The chemical problem with acyl carrier protein from Fructilactobacillus fructivorans is that this site mixes exposed hydrophobic side chains with acidic ones. A binder has to cover the greasy surface while leaving the nearby carboxylates either solvated or paired. None of the binders here has been made or tested, so structures and binding effects alike are predictions.

The target sequence is: MDREIVFKKVAEITSNRFKVPVDKVTDDLNFTNDLGADFIDMAGFIVELEDEFGDVFTSENTENISDVSDLVDVIIRDTDPKSKKHISKK

The starting minibinder, 94 residues long, is: PPSEELRRMYRAIPSLLENLREMTIRVPIRPDMPDSELVRIFRERAGVPPEYPVYLIYRRTEDDGTIVITVIVQEGPGYGGLRMFRVTFKNPNQ

This is the structural model for those sequences.
């Protein structure tokens, strides 16, 4: 999947959920440090992202996410469509 | 590198998703039903005690009028006390 297309969609969802202008959503934007996201904010965000992109997030690939680029990279790296019957998959 | 608090948070969310509980509730629904009414019906049907907080974290409406919400119920302290549900609301004859 094209990184620019994924980033643009992630940025739209981030902008809508955290009430920031979409042009301020950069690769370096940090969810906790810059946006003050708490657990409930991030849980809803991850659920919405999986509704959009399929079941791409696991404990293994999420534990080091801190900024938007980390998130986009996880989405792009999902290369195996049989990956899953993870909880809410494509 | 992410803080320990942030790492615990990111580990907990996929774990909740891996153990996601699903239920379907058939009741008369409207596209504009308030979140609070959907949560109230969920509490009744799932038997959630009033002292357990319920957080609605995501909502969407499908083209056929089906409403899907994702909620977290806090049954105890910390992330281990959390349970996540995906709740599908359909009209009774759908």
């Amino acid at each position: 999947m094209d990184r620019e297309i994924v980033f643009k969609k992630v940025a739209e969802i981030t902008s809508n959920r955290f009430k920031v202008p979409v042009d301020k959503v950069t690769d370096d934007l940090n969810f906790t440090n810059d946006l003050g996201a708490d657990f409930i904010d991030m849980a809803g965000f991850i659920v919405e992202l999986e509704d959009e992109f399929g079941d791409v997030f696991t404990s293994e690939n999420t534990e080091n996410i801190s900024d938007v680029s980390d998130l986009v990279d996880v989405i792009i790296r999902d290369t195996d469509p049989k990956s899953k019957k993870h909880i809410s998959k494509k | 590198p992410p803080s320990e608090e942030l790492r615990r948070m990111y580990r907990a969310i996929p774990s909740l998703l891996e153990n996601l509980r699903e239920m379907t509730i058939r009741v008369p629904i409207r596209p504009d039903m308030p979140d609070s009414e959907l949560v109230r019906i969920f509490r009744e049907r799932a038997g959630v005690p009033p002292e357990y907080p319920v957080y609605l974290i995501y909502r969407r409406t499908e083209d056929d009028g089906t409403i899907v919400i994702t909620v977290i119920v806090q049954e105890g302290p910390g992330y281990g006390g959390l349970r996540m549900f995906r709740v599908t609301f359909k009209n009774p004859n759908q």

The binder's first helix lies across target F39, M42 and I46 and reaches the stretch around target T62. Its second strand runs along the target from I40 to D51. Each mutant is a single replacement in the best design so far.

I'd call F89->L neutral for predicted binding. Neither side chain at this position in the binder's fourth strand keeps steady contact with the target. Binder R11 picks up a contact with target E63, to no apparent benefit.

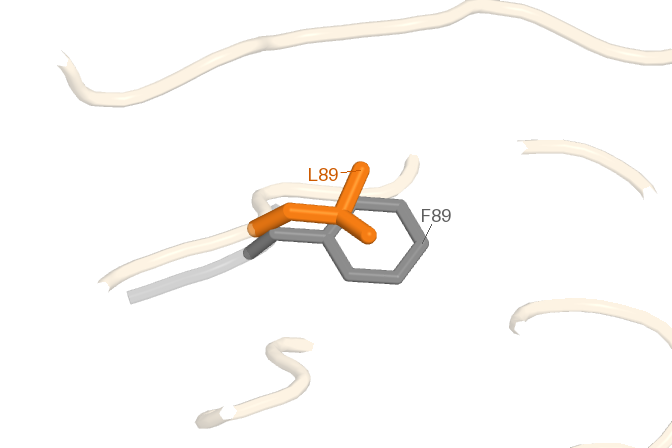
F89->L, with the old side chain gray and the new one orange; target residues, blue in these close-ups, are too distant to appear here. Dashes in these pictures mark polar contacts in a single prediction; the text counts only contacts that most of the models share.

The I13->F mutant's affinity is estimated to be lower than that of the best design so far. Binder I13, in the first helix, nestles among target F39, M42, A43 and I46. Phenylalanine keeps A43 and I46 and reaches target V47, but gives up F39 and M42, while binder L6, P14 and M84 also lose contacts. Both residues are hydrophobic, so I suspect shape: the larger, flat ring seems to fit this patch less well.

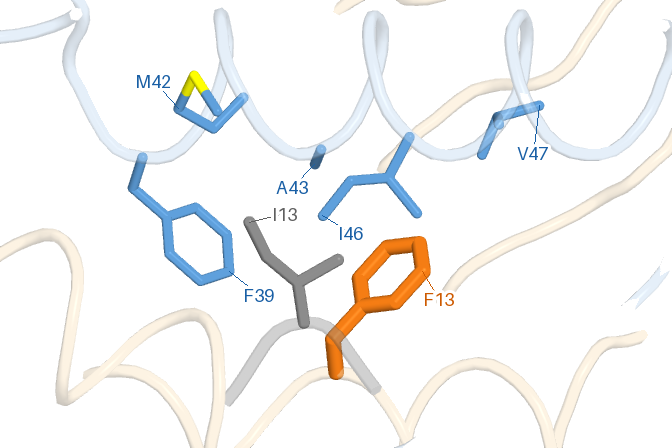
I13->F beside target F39, M42, A43, I46 and V47.

Predicted binding with Y58->F holds, and the tyrosine stays. In the second strand, binder Y58 rests against target V47, E48 and D51 and hydrogen bonds to D51. Phenylalanine covers the same residues without that bond, which suggests the hydroxyl adds little.

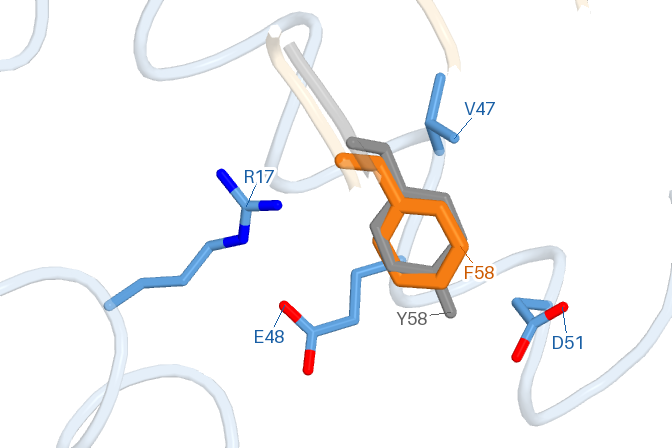
Y58->F with target R17, V47, E48 and D51.

With the best design so far as the baseline, Y58->H lowers computed affinity. Histidine hydrogen bonds to target R17 and D51 and still touches V47 and E48, but loses the ring's packing against D51. Binder M84 also leaves target V47. Since phenylalanine is tolerated, I infer that a larger, less polar ring matters more here than hydrogen bonding, which has to compete with water.

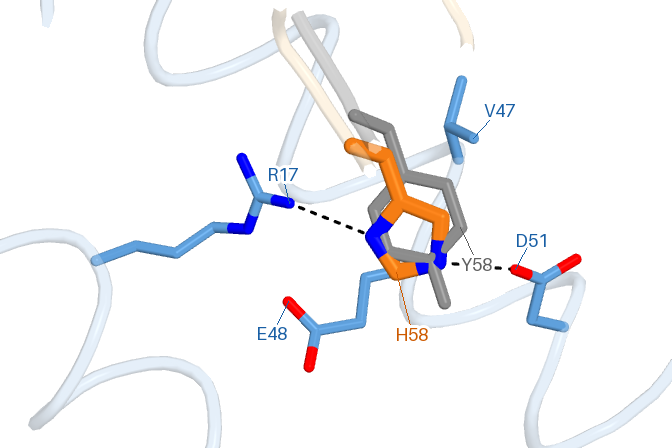
Y58->H with target R17, V47, E48 and D51.

If E22->D is made, modelled binding is likely to be comparable. This shortens an acidic side chain in the binder's first strand, and neither version has a lasting partner on the target.

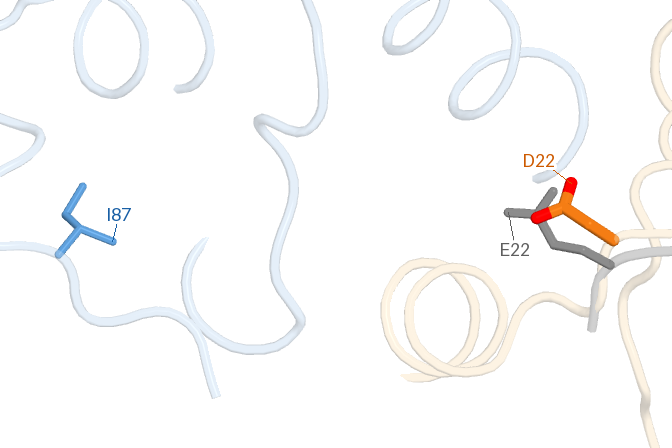
E22->D with target I87.

I'd call R60->D a loser for predicted binding. Binder R60, in the second strand, forms a salt bridge with target D51. Aspartate removes that pairing and puts one negative charge near another. Both lost attraction and new repulsion plausibly contribute, and this mutant cannot separate them.

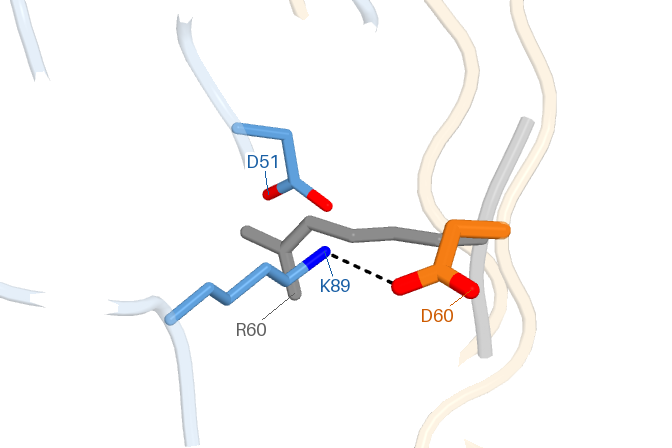
R60->D near target D51 and K89.

The Y10->L mutant's affinity is estimated to be higher than that of the best design so far. In the first helix, binder Y10 touches target M42 and I65 and has a backbone hydrogen bond to T62. Leucine loses that bond and the M42 contact, lying instead against target T62, E63 and I65. Binder P2 gains contact with target I65 and binder R11 with target E63, though binder M9 leaves target M42. My reading is that the smaller aliphatic side chain lets the helix settle more comfortably against this stretch. L10 is carried forward.

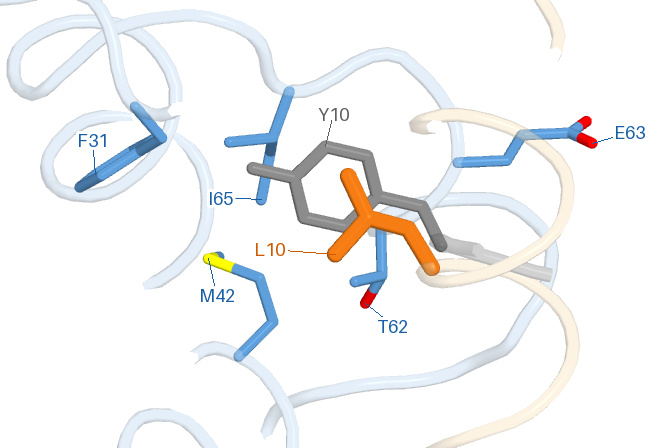
Y10->L among target F31, M42, T62, E63 and I65.

Binding with E4->I is predicted to hold at the level of the L10 design. The position belongs to the binder's first helix, but neither residue engages the target steadily, so the added hydrophobic surface presumably has nothing to cover.

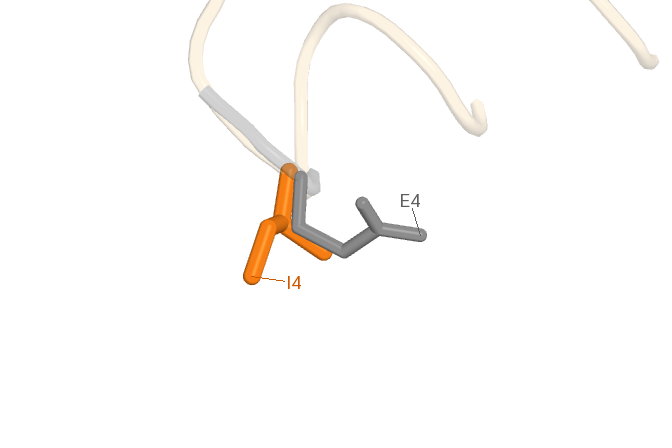
E4->I, with no target residue near enough to show.

Against the best design so far, Y55->V keeps computed affinity at baseline. Binder Y55, in the second strand, leans on target I40, and so does the much smaller valine. That contact apparently needs no aromatic ring.

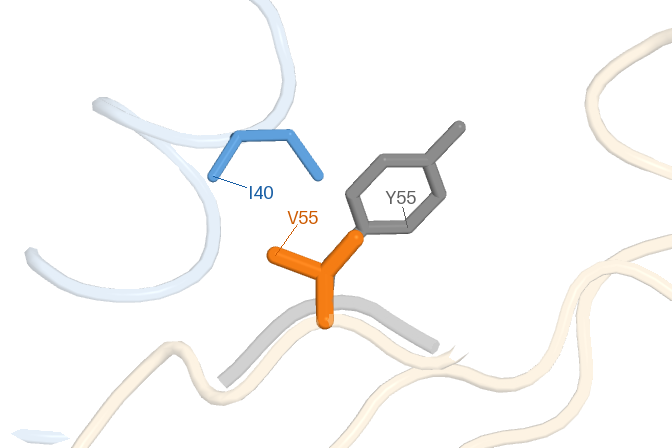
Y55->V next to target I40.

If M84->I is made, binding is expected to be comparable. Binder M84 reaches target V47 from the fourth strand, whereas the shorter, branched isoleucine makes no consistent contact. Meanwhile, binder L6 gains target F31, M42 and S66, and binder R11 and P14 lose some packing. These shifts may cancel, or the methionine may simply contribute little.

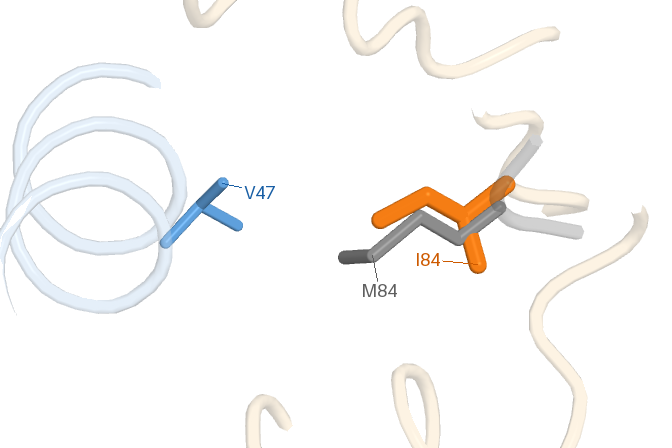
M84->I with target V47.

I'd call A12->Q neutral for modelled binding. In this comparison, binder A12 in the first helix only grazes target F39, and the longer, polar glutamine does no more.

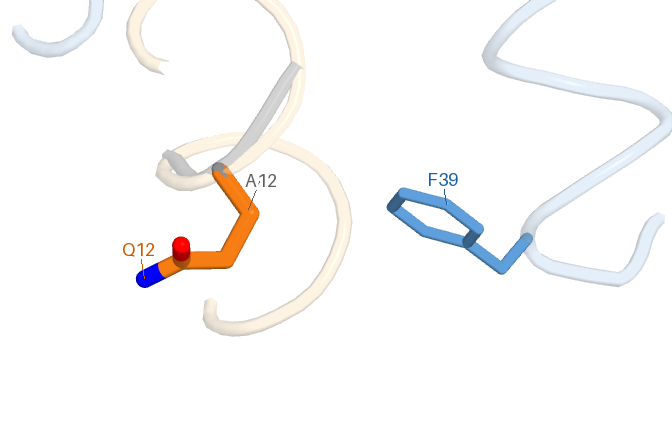
A12->Q beside target F39.

The L16->W mutant's affinity is estimated to be far lower than that of the best design so far. Binder L16, in the first helix, sits against target F39, and tryptophan does too. Elsewhere, binder P14 loses target T62 and binder I57 loses target I40, while binder L10 gains a backbone hydrogen bond to target T62. These changes don't explain so large a drop. One possibility is that the bulky indole crowds the binder side chains gathered around target F39.

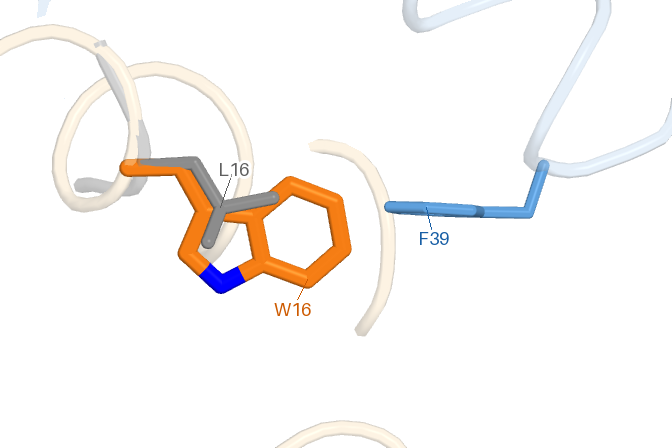
L16->W beside target F39.

Predicted binding with P2->Q holds. Binder P2, in the N-terminal loop, lies against target N64, I65 and S66, and glutamine keeps none of this. Contacts near a chain end can be worth little, as these seem to be.

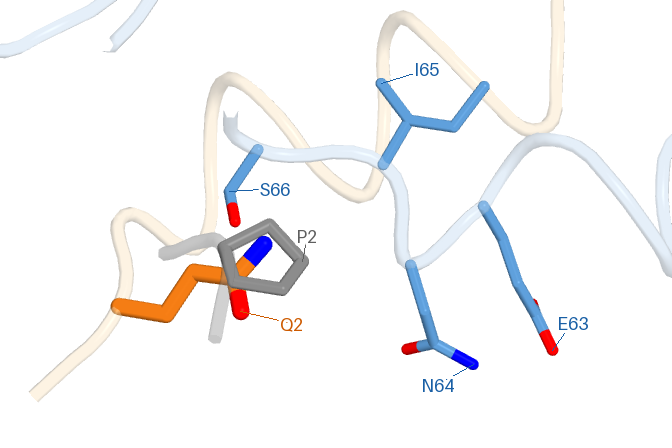
P2->Q with target E63, N64, I65 and S66.

Relative to the best design so far, R7->Q leaves computed affinity about where it is. Binder R7, in the first helix, rests against target E63, whereas glutamine hydrogen bonds to that residue's backbone. Binder M9 and L10 gain contacts, but binder R11 loses its salt bridge to target E63 and binder P14 leaves target T62. It looks like an even trade, and R7 stays.

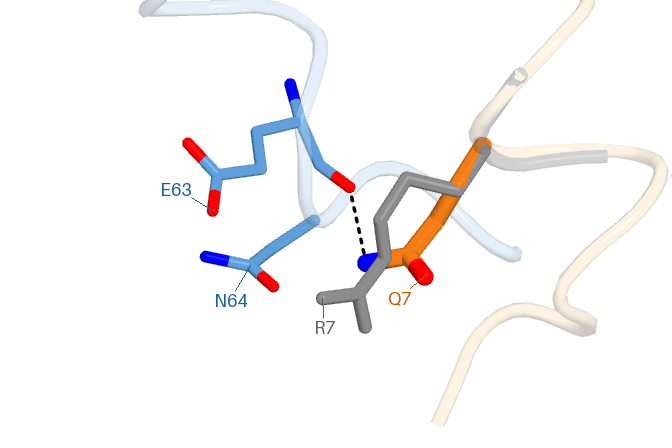
R7->Q near target E63 and N64.

If P14->V is made, binding is expected to be better. Binder P14, in the first helix, touches target F57, T58, S59 and T62, and valine keeps only F57 and T58. Along the helix, however, binder L6 gains target M42, binder L10 gains target I46, and binder R7 hydrogen bonds to the backbone of target E63. Binder R11 gives up a backbone hydrogen bond to target S59 and its packing against E63. Proline lacks the amide hydrogen used in helical hydrogen bonding, so replacing it may help the helix seat itself. V14 is carried forward.

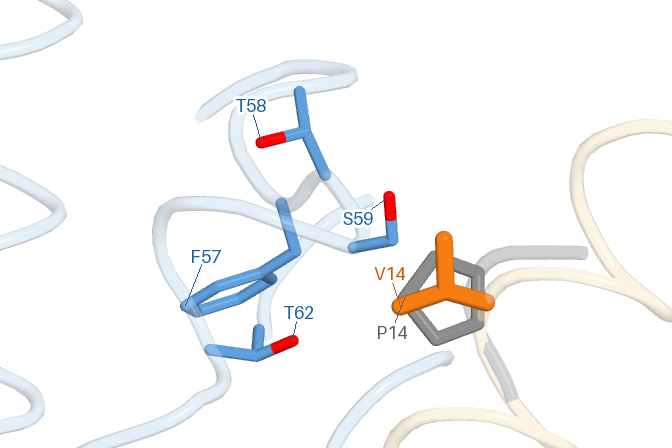
P14->V with target F57, T58, S59 and T62.

I'd call A12->M neutral for predicted binding. Alanine and methionine both touch target F39 from the first helix, and the extra length finds no new partner. As with glutamine, there seems to be room but no evident reward, so binder A12 stays.

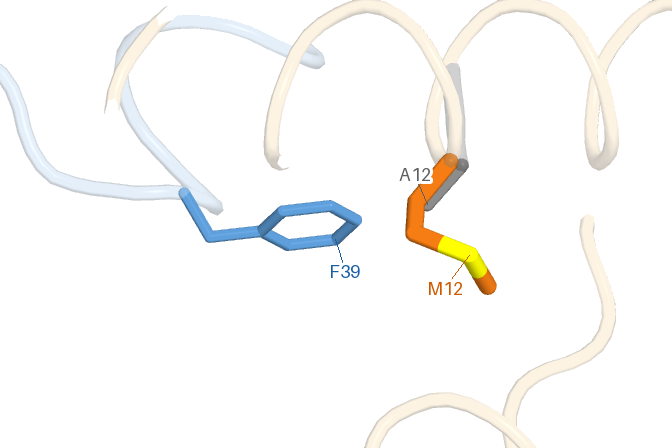
A12->M beside target F39.

The best design overall is Y10->L + P14->V. It has a confidently modelled interface and is predicted to bind far better than the start.

Its sequence is: PPSEELRRMLRAIVSLLENLREMTIRVPIRPDMPDSELVRIFRERAGVPPEYPVYLIYRRTEDDGTIVITVIVQEGPGYGGLRMFRVTFKNPNQ

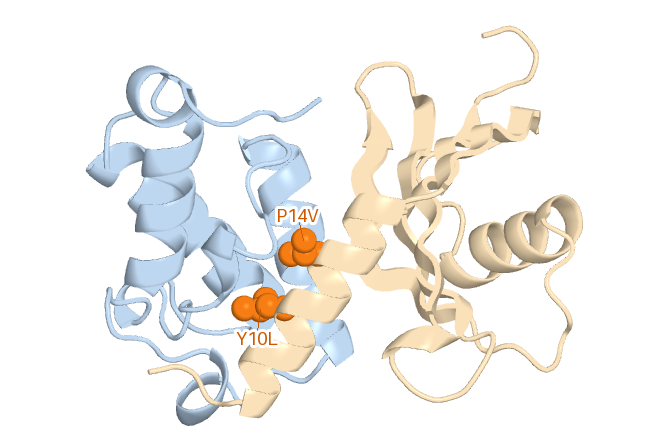
The whole final complex, with the target pale blue, the binder pale orange and the side chains from Y10->L + P14->V as orange spheres.

For this target, the predictions favor a helix bearing moderately sized aliphatic side chains: binder L10 against target I46, T62 and I65, binder I13 among target F39, M42, A43 and I46, binder V14 beside target F57 and T58, and binder L16 on target F39. On the second strand, they favor tyrosine or phenylalanine at binder position 58, over target V47 and E48, and arginine at binder position 60 to pair with target D51. Binder I57 also covers target I40, A43 and G44, though no mutant probes it.

They disfavor large aromatics at binder positions 13 and 16, histidine at 58 and an acid at 60, and they prefer leucine to tyrosine at 10 and valine to proline at 14. The replacements tried at binder positions 2, 4, 7, 12, 22, 55, 84 and 89 make little predicted difference. Side-chain fit and complementary charge appear to matter more here than added bulk or extra hydrogen bonds.